The target is an AsnC family transcriptional regulator from Pseudomonadota.

Target sequence, whose residues carry no prefix: MIERTVALLSTQKLGLSMTVFVEVKLSGHGRRYLAEFEEAIIGHPEVLECYTMAGGMDFMLKVVAQDIASYERFLRDHLLQLPHVHEAHSNIAMSTVKRTTELPLD

Starting antibody Fv, numbered sequentially along its heavy (H:) and light (L:) chains: VH: EVQLVQSGAEVKKPGSSVKVSCKASGYTYPLEFDHWVRQAPGQGLEWIGEINADFDYTKYNQKFKDRATLTVDKSTSTAYMELSSLRSEDTAVYYCARSDLVLGILDFPVWGQGTLVTVSS VL: DIQMTQSPSSVSASVGDRVTITCKASQSVRTLIAWYQQKPGKSPKLLIYKAGILMSGVPSRFSDSGSGTDFTLTISSLQPEDFATYFCQQGRSYEFTFGGGTKVEIK

Predicted complex (target, then binder):
């Protein structure tokens, strides 16, 4: 069953040459803390993916940016300002080895 | 664990230039910014600018934009700050410092020991 | 630029005293404030960043409070090694600015 059909666009040709995976830790663990962060993150188009994590960090984000300066602005002006953010650890993707939406079908 | 070691004190005449070095050890460059900050005698701290050489990024405090030049020699892990057209009010201790984008610490957890630059006729 | 106004300029205090230093920003910096300690002849040392996050190795007697424009640094029980000058720094603007400093002196 197909959920939807979308076109895959080149981030490089759109001037989004930088991908950063961000681990986020909130200052508290209650349902309200999680819900407030989740609601706030949806409105940021720079954030392509956001997952709740098991373990020491609360969320994993996939963020795209034009360059290091624009990523630093996103971190300073947006991510670190989101509700309850305590830590944000940035992991810059230096290159893409594999990326696919093709599922392993039997 | 990162250490920043700066060049020695300098005495300069008005109108000349100074170039201060800051050698780093035990670090990676792609996610760290080198900052420069000065402190005039008996005064507070003043940010001069920042550089990340791996991303060809510099930004200057507007006050210094026409006189300051930040560079990095990646082969020696050494950052440089050059200030031209020196005046007596440029007498200060000049610090290099680092933020840590990996940990999301956009302030300065690491500082060099400082370099006194004295401008006098 | 966001101007940081720090007060008092100096404080005379004894070991064991509670010391409070204030910093006011000319416009909101939300929670993006940092505090530094500087001893004579030494470079600044980052104590607290992003309002309330202590750097590793900083004693728990240091704390801060505030958001928006009004911030305080508190030393709950002053120790001999705490006699120094303290600076705030805003981290919201792209041209970083510092408070003028507060010298904490032995009485």
């Amino acid at each position: 069953m197909i959920e939807r059909t979308v076109a895959l666009l080149s981030t490089q040709k759109l001037g989004l040459s930088m991908t950063v995976f961000v681990e986020v830790k909130l200052s508290g663990h209650g349902r309200r803390y999680l819900a407030e962060f989740e609601e706030a993150i949806i409105g940021h188009p720079e954030v392509l993916e956001c997952y709740t994590m098991a373990g020491g960090m609360d969320f994993m984000l996939k963020v795209v940016a034009q360059d290091i300066a624009s990523y630093e602005r996103f971190l300073r002006d947006h991510l670190l300002q989101l509700p309850h953010v305590h830590e944000a650890h940035s992991n810059i993707a230096m290159s893409t080895v594999k990326r696919t939406t093709e599922l392993p079908l039997d | 664990e990162v250490q920043l070691v700066q060049s020695g004190a300098e005495v300069k005449k008005p109108g000349s230039s100074v170039k201060v070095s800051c050698k780093a050890s035990g670090y990676t460059y792609p996610l760290e910014f080198d900052h420069w900050v000065r402190q005039a005698p008996g005064q507070g701290l003043e940010w001069i600018g920042e550089i990340n050489a791996d991303f060809d990024y510099t930004k200057y405090n507007q006050k210094f934009k026409d006189r300051a030049t930040l560079t990095v020699d990646k082969s020696t892990s050494t950052a440089y700050m050059e200030l031209s057209s020196l005046r007596s009010e440029d007498t200060a201790v000049y610090y290099c410092a680092r933020s840590d984008l990996v940990l999301g610490i956009l302030d300065f957890p690491v500082w060099g020991q400082g370099t006194l630059v004295t401008v006098s006729s | 630029d966001i101007q940081m106004t720090q007060s008092p300029s100096s404080v005379s205090a004894s070991v064991g005293d509670r010391v409070t230093i204030t910093c006011k920003a000319s416009q909101s910096v939300r929670t993006l404030i940092a505090w530094y300690q500087q001893k004579p002849g030494k470079s600044p040392k980052l104590l607290i960043y992003k309002a309330g996050i202590l750097m590793s190795g900083v004693p728990s007697r240091f704390s801060d409070s505030g958001s928006g424009t009004d911030f305080t640094l508190t030393i709950s029980s002053l120790q001999p090694e705490d006699f120094a000058t303290y600076f705030c720094q805003q981290g919201r603007s792209y041209e970083f600015t510092f408070g003028g400093g507060t010298k904490v002196e032995i009485k």

All structures and binding effects here are computed, and none has been tested experimentally.

The first mutant changes H:Leu101, which rests against Glu72 and Leu75, to Asn. Is it expected to bind more tightly than the starting design, our initial reference?

Prediction: No, far less tightly. No reliable pose emerges, but a polar amide plausibly suits this spot beside Leu75 poorly.

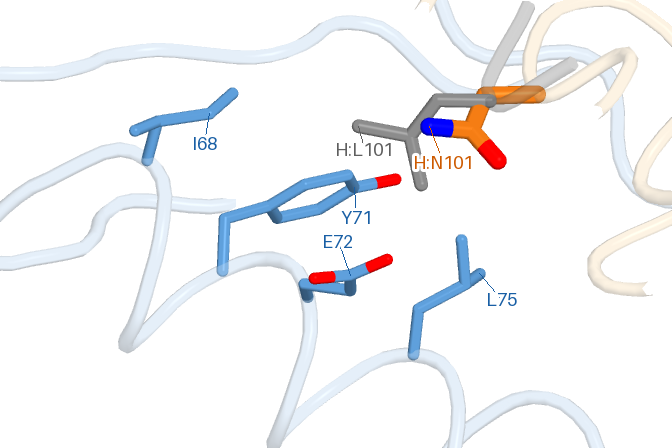
H:Leu101 to Asn, with the old side chain gray, the new one orange, and target residues Ile68, Tyr71, Glu72 and Leu75 blue. Only one of the repeated predictions is pictured each time, with dashes for its possible hydrogen bonds; the discussion ignores those that don't recur across predictions.

H:Val102 shares a backbone hydrogen bond with Ser90. If it became Gln, would the modeled binder lose grip?

Prediction: No, its grip would tighten, and this mutant becomes the reference. The same bond persists, so the contacts do not explain the gain.

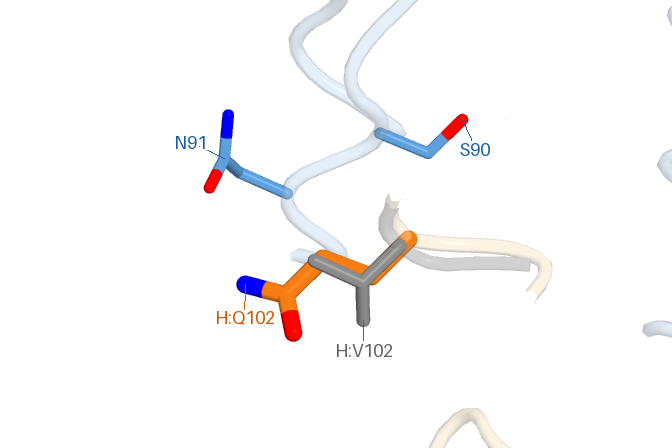
H:Val102 to Gln, beside Ser90 and Asn91.

Take H:Leu31 to Ile, H:Gln102 to Leu and L:Gly91 to Glu. The first touches Ser90 and Ile92, while the others bond through their backbones to Ser90 and Arg76, respectively. Should a colleague expect poorer binding or stronger?

Prediction: Poorer. Both bonds survive, H:Ile31 meets Ile92 and Met94, and H:Leu102 lies against Ser90 and Ile92. H:Phe55 loses Ile92, perhaps through competition for that residue.

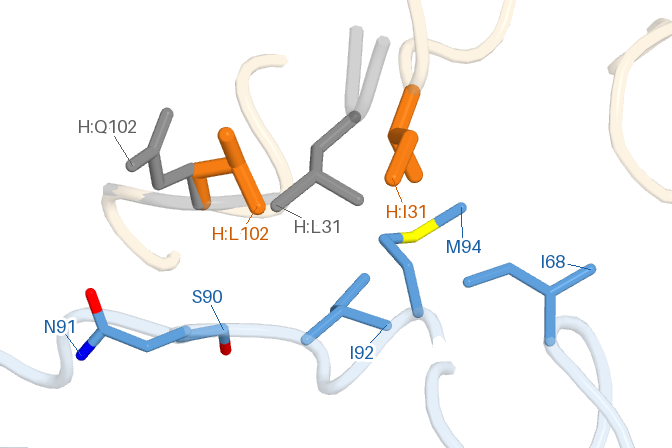
H:Gln102 to Leu and H:Leu31 to Ile, near Ser90, Ile92 and Met94.

H:Phe55 nestles against Met18, Ile68 and Ile92. Would mutating it to Leu compromise the predicted hold?

Prediction: Yes, severely. The binder cannot be placed with confidence. Leucine may be too small to span this hydrophobic patch in the existing arrangement.

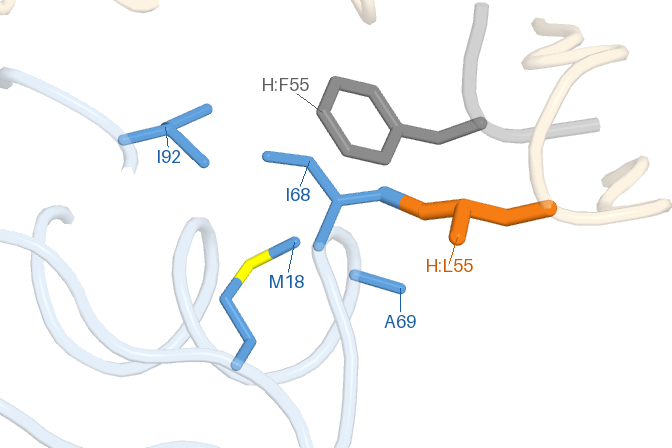
H:Phe55 to Leu, with Met18, Ile68 and Ile92.

H:Phe33 contacts Ile68, L:Arg30 contacts Gln81, and L:Phe96 grazes Arg76. Briefly, what do H:Phe33 to Ile, L:Arg30 to Gln and L:Phe96 to Ser do to computed binding?

Prediction: Little, so the reference stays. H:Ile33 only brushes Glu72, L:Gln30 keeps Gln81, and L:Ser96 has no lasting partner. Gains elsewhere, including a hydrogen bond from H:Tyr57 to Glu72, may offset the lost packing.

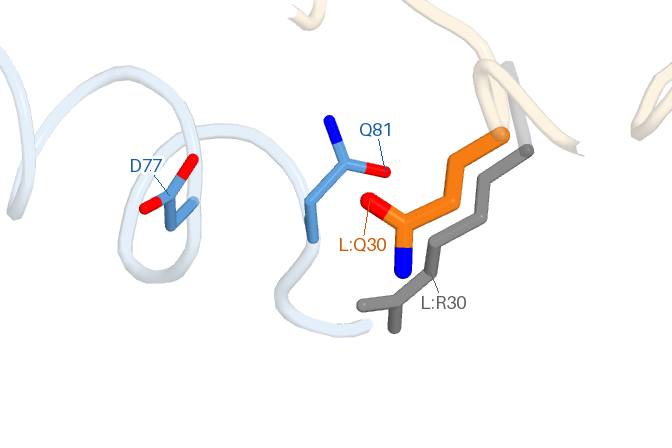
L:Arg30 to Gln, near Asp77 and Gln81.

Now consider H:Tyr57 to Met, H:Leu101 to Phe and L:Arg92 to Tyr. The old tyrosine covers Ile68 and Ala69, the leucine meets Tyr71, Glu72 and Leu75, and the arginine skims Arg76 and Asp77. Is this mutant expected to outperform the reference?

Prediction: No, it underperforms. H:Met57 moves to Asp67 and L:Tyr92 to Gln81. H:Phe101 touches Ile68 and Glu72 and bonds to the Ser90 backbone, while H:Gln102 loses that bond. The larger ring may displace the loop, though no mutation can be blamed alone.

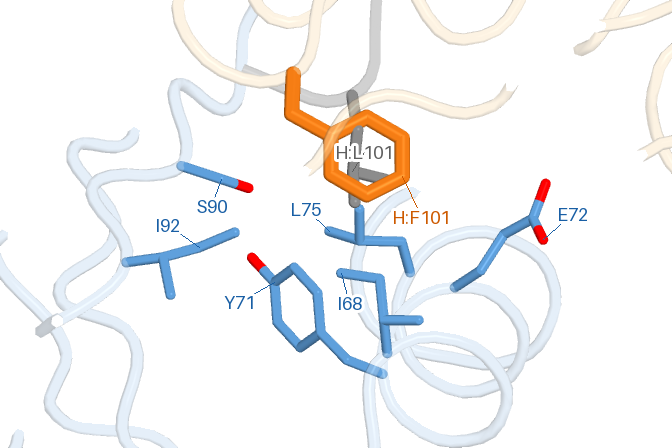
H:Leu101 to Phe, among Ile68, Glu72, Leu75 and Ser90.

Suppose H:Leu101, against Tyr71, Glu72 and Leu75, becomes Asp instead. Is the modeled binding tighter than that of the reference?

Prediction: No, weaker. There is no dependable pose to inspect. Aspartate presumably gives up nonpolar packing and brings a negative charge near Glu72.

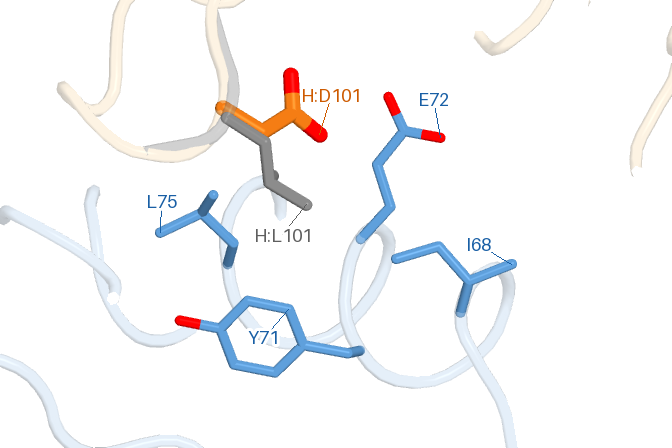
H:Leu101 to Asp, beside Tyr71, Glu72 and Leu75.

While H:Leu101 leans on that helix, H:Gly104 shares a backbone hydrogen bond with Ala88. With H:Leu101 to Tyr and H:Gly104 to Pro, would the predicted grip loosen?

Prediction: Yes, greatly. The pose is uncertain, and either mutation could be responsible. Proline restricts the backbone and lacks an amide hydrogen for pairing with a strand, while tyrosine may crowd the helix.

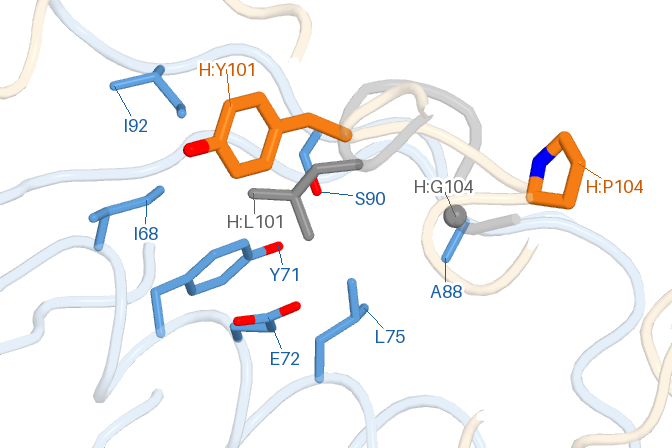
H:Leu101 to Tyr and H:Gly104 to Pro, with Glu72, Leu75 and Ala88.

H:Tyr57 touches Ile68 and Ala69, H:Leu106 touches Arg76 and Leu80, and L:Ile53 touches His86. A colleague asks about H:Tyr57 to Phe, H:Leu106 to Ile and L:Ile53 to Leu: is computed binding any poorer?

Prediction: Yes, it is. H:Phe57 and L:Leu53 keep their partners, but H:Ile106 retains only Arg76. Losing Leu80 may matter, although the missing tyrosine hydroxyl could also contribute.

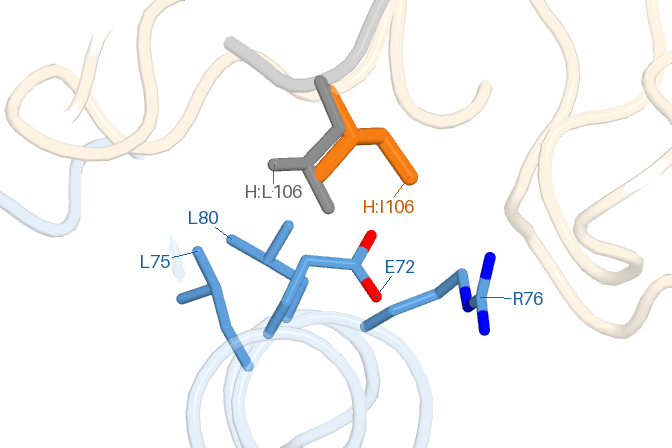
H:Leu106 to Ile, near Arg76 and Leu80.

H:Gly104 pairs with Ala88, and H:Leu106 lies against Arg76 and Leu80. Would H:Gly104 to Glu with H:Leu106 to Asp compromise the modeled hold?

Prediction: Yes, badly. No convincing complex results. A likely cost is burying two carboxylates where a tiny glycine and an oily leucine fit.

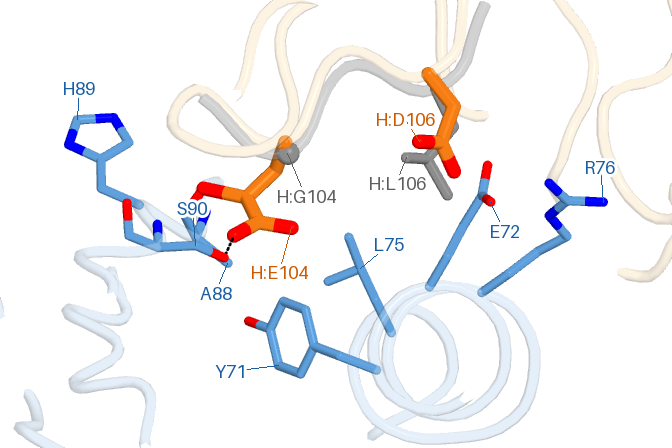
H:Gly104 to Glu and H:Leu106 to Asp, with Glu72, Arg76 and Ala88.

H:Phe55 spans Met18, Ile68 and Ile92, H:Tyr57 covers Ile68 and Ala69, and L:Ile53 meets His86. In brief, how do H:Phe55 to Leu, H:Tyr57 to Arg and L:Ile53 to Pro affect predicted binding?

Prediction: Hardly at all, and the reference stands. The binder shifts, putting H:Leu55 on Ile68, Ala69 and Glu72, and L:Pro53 on Ser27 and His86. H:Arg57 forms a salt bridge with Glu72, though close to the positive Arg76. This rearrangement may be why H:Leu55 is tolerated here but not alone.

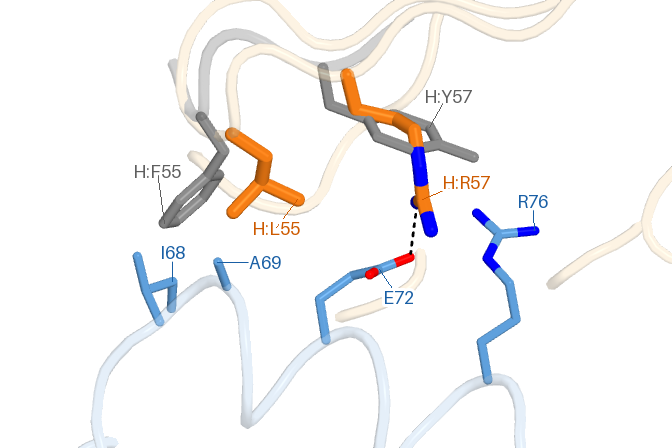
H:Phe55 to Leu and H:Tyr57 to Arg near Ile68, Glu72 and Arg76, with the old binder laid onto the new pose.

L:Tyr94 rests on Arg73, and L:Phe96 just reaches Arg76. Should we expect L:Tyr94 to Ser with L:Phe96 to Tyr to outperform the reference?

Prediction: Yes, and both mutations carry forward. L:Ser94 only grazes Glu72 and Arg76, while L:Tyr96 hydrogen bonds to Arg76. A ring hydroxyl suits arginine's polar tip and may account for the gain, but neither mutation is tested alone.

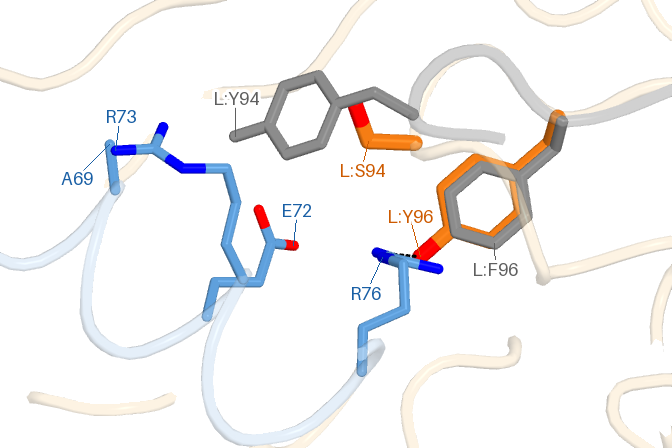
L:Tyr94 to Ser and L:Phe96 to Tyr, beside Glu72, Arg73 and Arg76.

H:Gln102 pairs with the Ser90 backbone, and H:Leu103 brushes Ala88 and His89. Does H:Gln102 to Ser with H:Leu103 to Arg give tighter modeled binding?

Prediction: No, about as tight, so neither is kept. The contacts are unchanged, suggesting that these side chains bear little of the load.

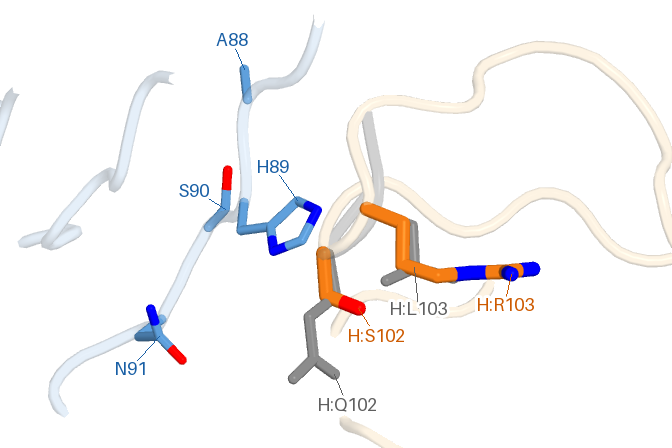
H:Gln102 to Ser and H:Leu103 to Arg, along Ala88, His89 and Ser90.

H:Phe33 sits against Ile68, and H:Gln102 still bonds to Ser90. With H:Phe33 to Met and H:Gln102 to Asn, would the computed grip loosen?

Prediction: No, it stays much the same, and we keep the reference. H:Met33 holds Ile68 and H:Asn102 preserves the backbone bond, so each seems an adequate chemical substitute.

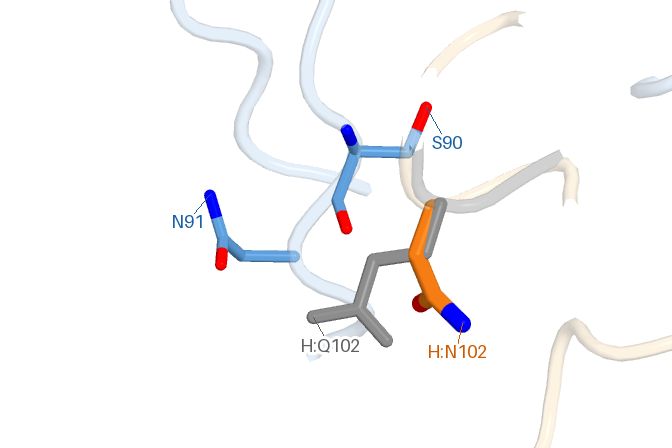
H:Gln102 to Asn, beside Ser90 and Asn91.

Consider H:Leu106 to Arg, L:Ile53 to Pro and L:Arg92 to Asn. The leucine touches Arg76 and Leu80, the isoleucine touches His86, and L:Arg92 forms a salt bridge with Asp77. Would you tell a colleague to expect weaker binding or stronger?

Prediction: Far weaker. H:Arg106 bridges to Glu72 but leaves Leu80 and presses against the like-charged Arg76. L:Pro53 scarcely reaches His86, and L:Asn92 trades the salt bridge for a backbone bond to Arg76. L:Tyr96 loses its hydrogen bond too, so disruption around Arg76 probably outweighs the new pairings.

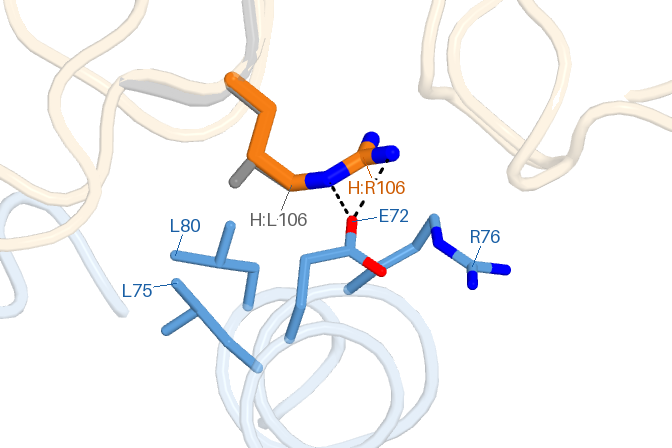
H:Leu106 to Arg, among Glu72, Arg76 and Leu80.

H:Gln102 and L:Gly91 bond through their backbones to Ser90 and Arg76, respectively, while L:Arg30 touches Gln81 and bonds to the Asp77 backbone. Would H:Gln102 to Ser, L:Arg30 to Gly and L:Gly91 to Ser compromise the predicted hold?

Prediction: Unlikely; the hold tightens, making this the reference. Both serines keep their backbone bonds, L:Gly30 hardly meets Gln81, and L:Leu32 moves from Gln81 to Leu80. That nonpolar pairing may help, but the contacts single out no mutation.

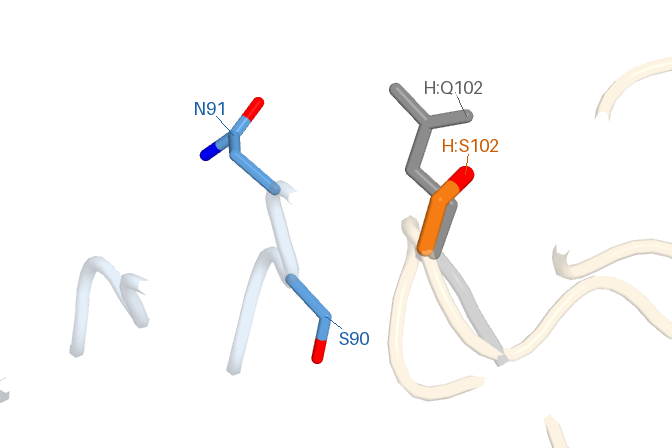
H:Gln102 to Ser, beside Ser90 and Asn91.

This mutant is the best overall, predicted to bind far better than the start. It carries H:Val102 to Ser, L:Arg30 to Gly, L:Gly91 to Ser, L:Tyr94 to Ser and L:Phe96 to Tyr, and confidence in its modeled interface is moderate.

Final sequence: VH: EVQLVQSGAEVKKPGSSVKVSCKASGYTYPLEFDHWVRQAPGQGLEWIGEINADFDYTKYNQKFKDRATLTVDKSTSTAYMELSSLRSEDTAVYYCARSDLSLGILDFPVWGQGTLVTVSS VL: DIQMTQSPSSVSASVGDRVTITCKASQSVGTLIAWYQQKPGKSPKLLIYKAGILMSGVPSRFSDSGSGTDFTLTISSLQPEDFATYFCQQSRSSEYTFGGGTKVEIK

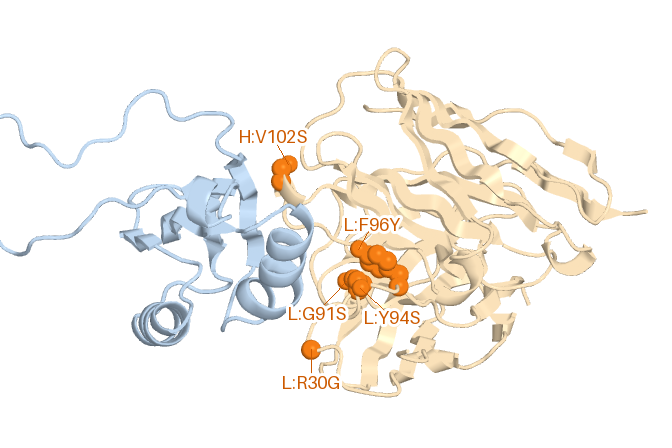
The final complex, with the target pale blue, the binder pale orange and side chains that differ from the start as orange spheres.

What, then, does this target want? The predictions favor leucines at H:101 and H:106 against the helical surface around Leu75 and Leu80, and aromatic rings at H:55, over Met18, Ile68 and Ile92, and at H:57, over Ile68 and Ala69. Along the target strand, they favor backbone pairing with Ser90 and Ala88, through a neutral polar residue at H:102 and glycine at H:104. In the light chain, they favor hydrogen bonds to Arg76 from L:Tyr96 and the L:Ser91 backbone, plus a salt bridge from L:Arg92 to Asp77.

They disfavor Asn or Asp at H:101, and shrinking H:Phe55 to Leu on its own. Rings at H:101, Pro or Glu at H:104 and either charge at H:106 also look worth avoiding, though that evidence comes only from combined mutations.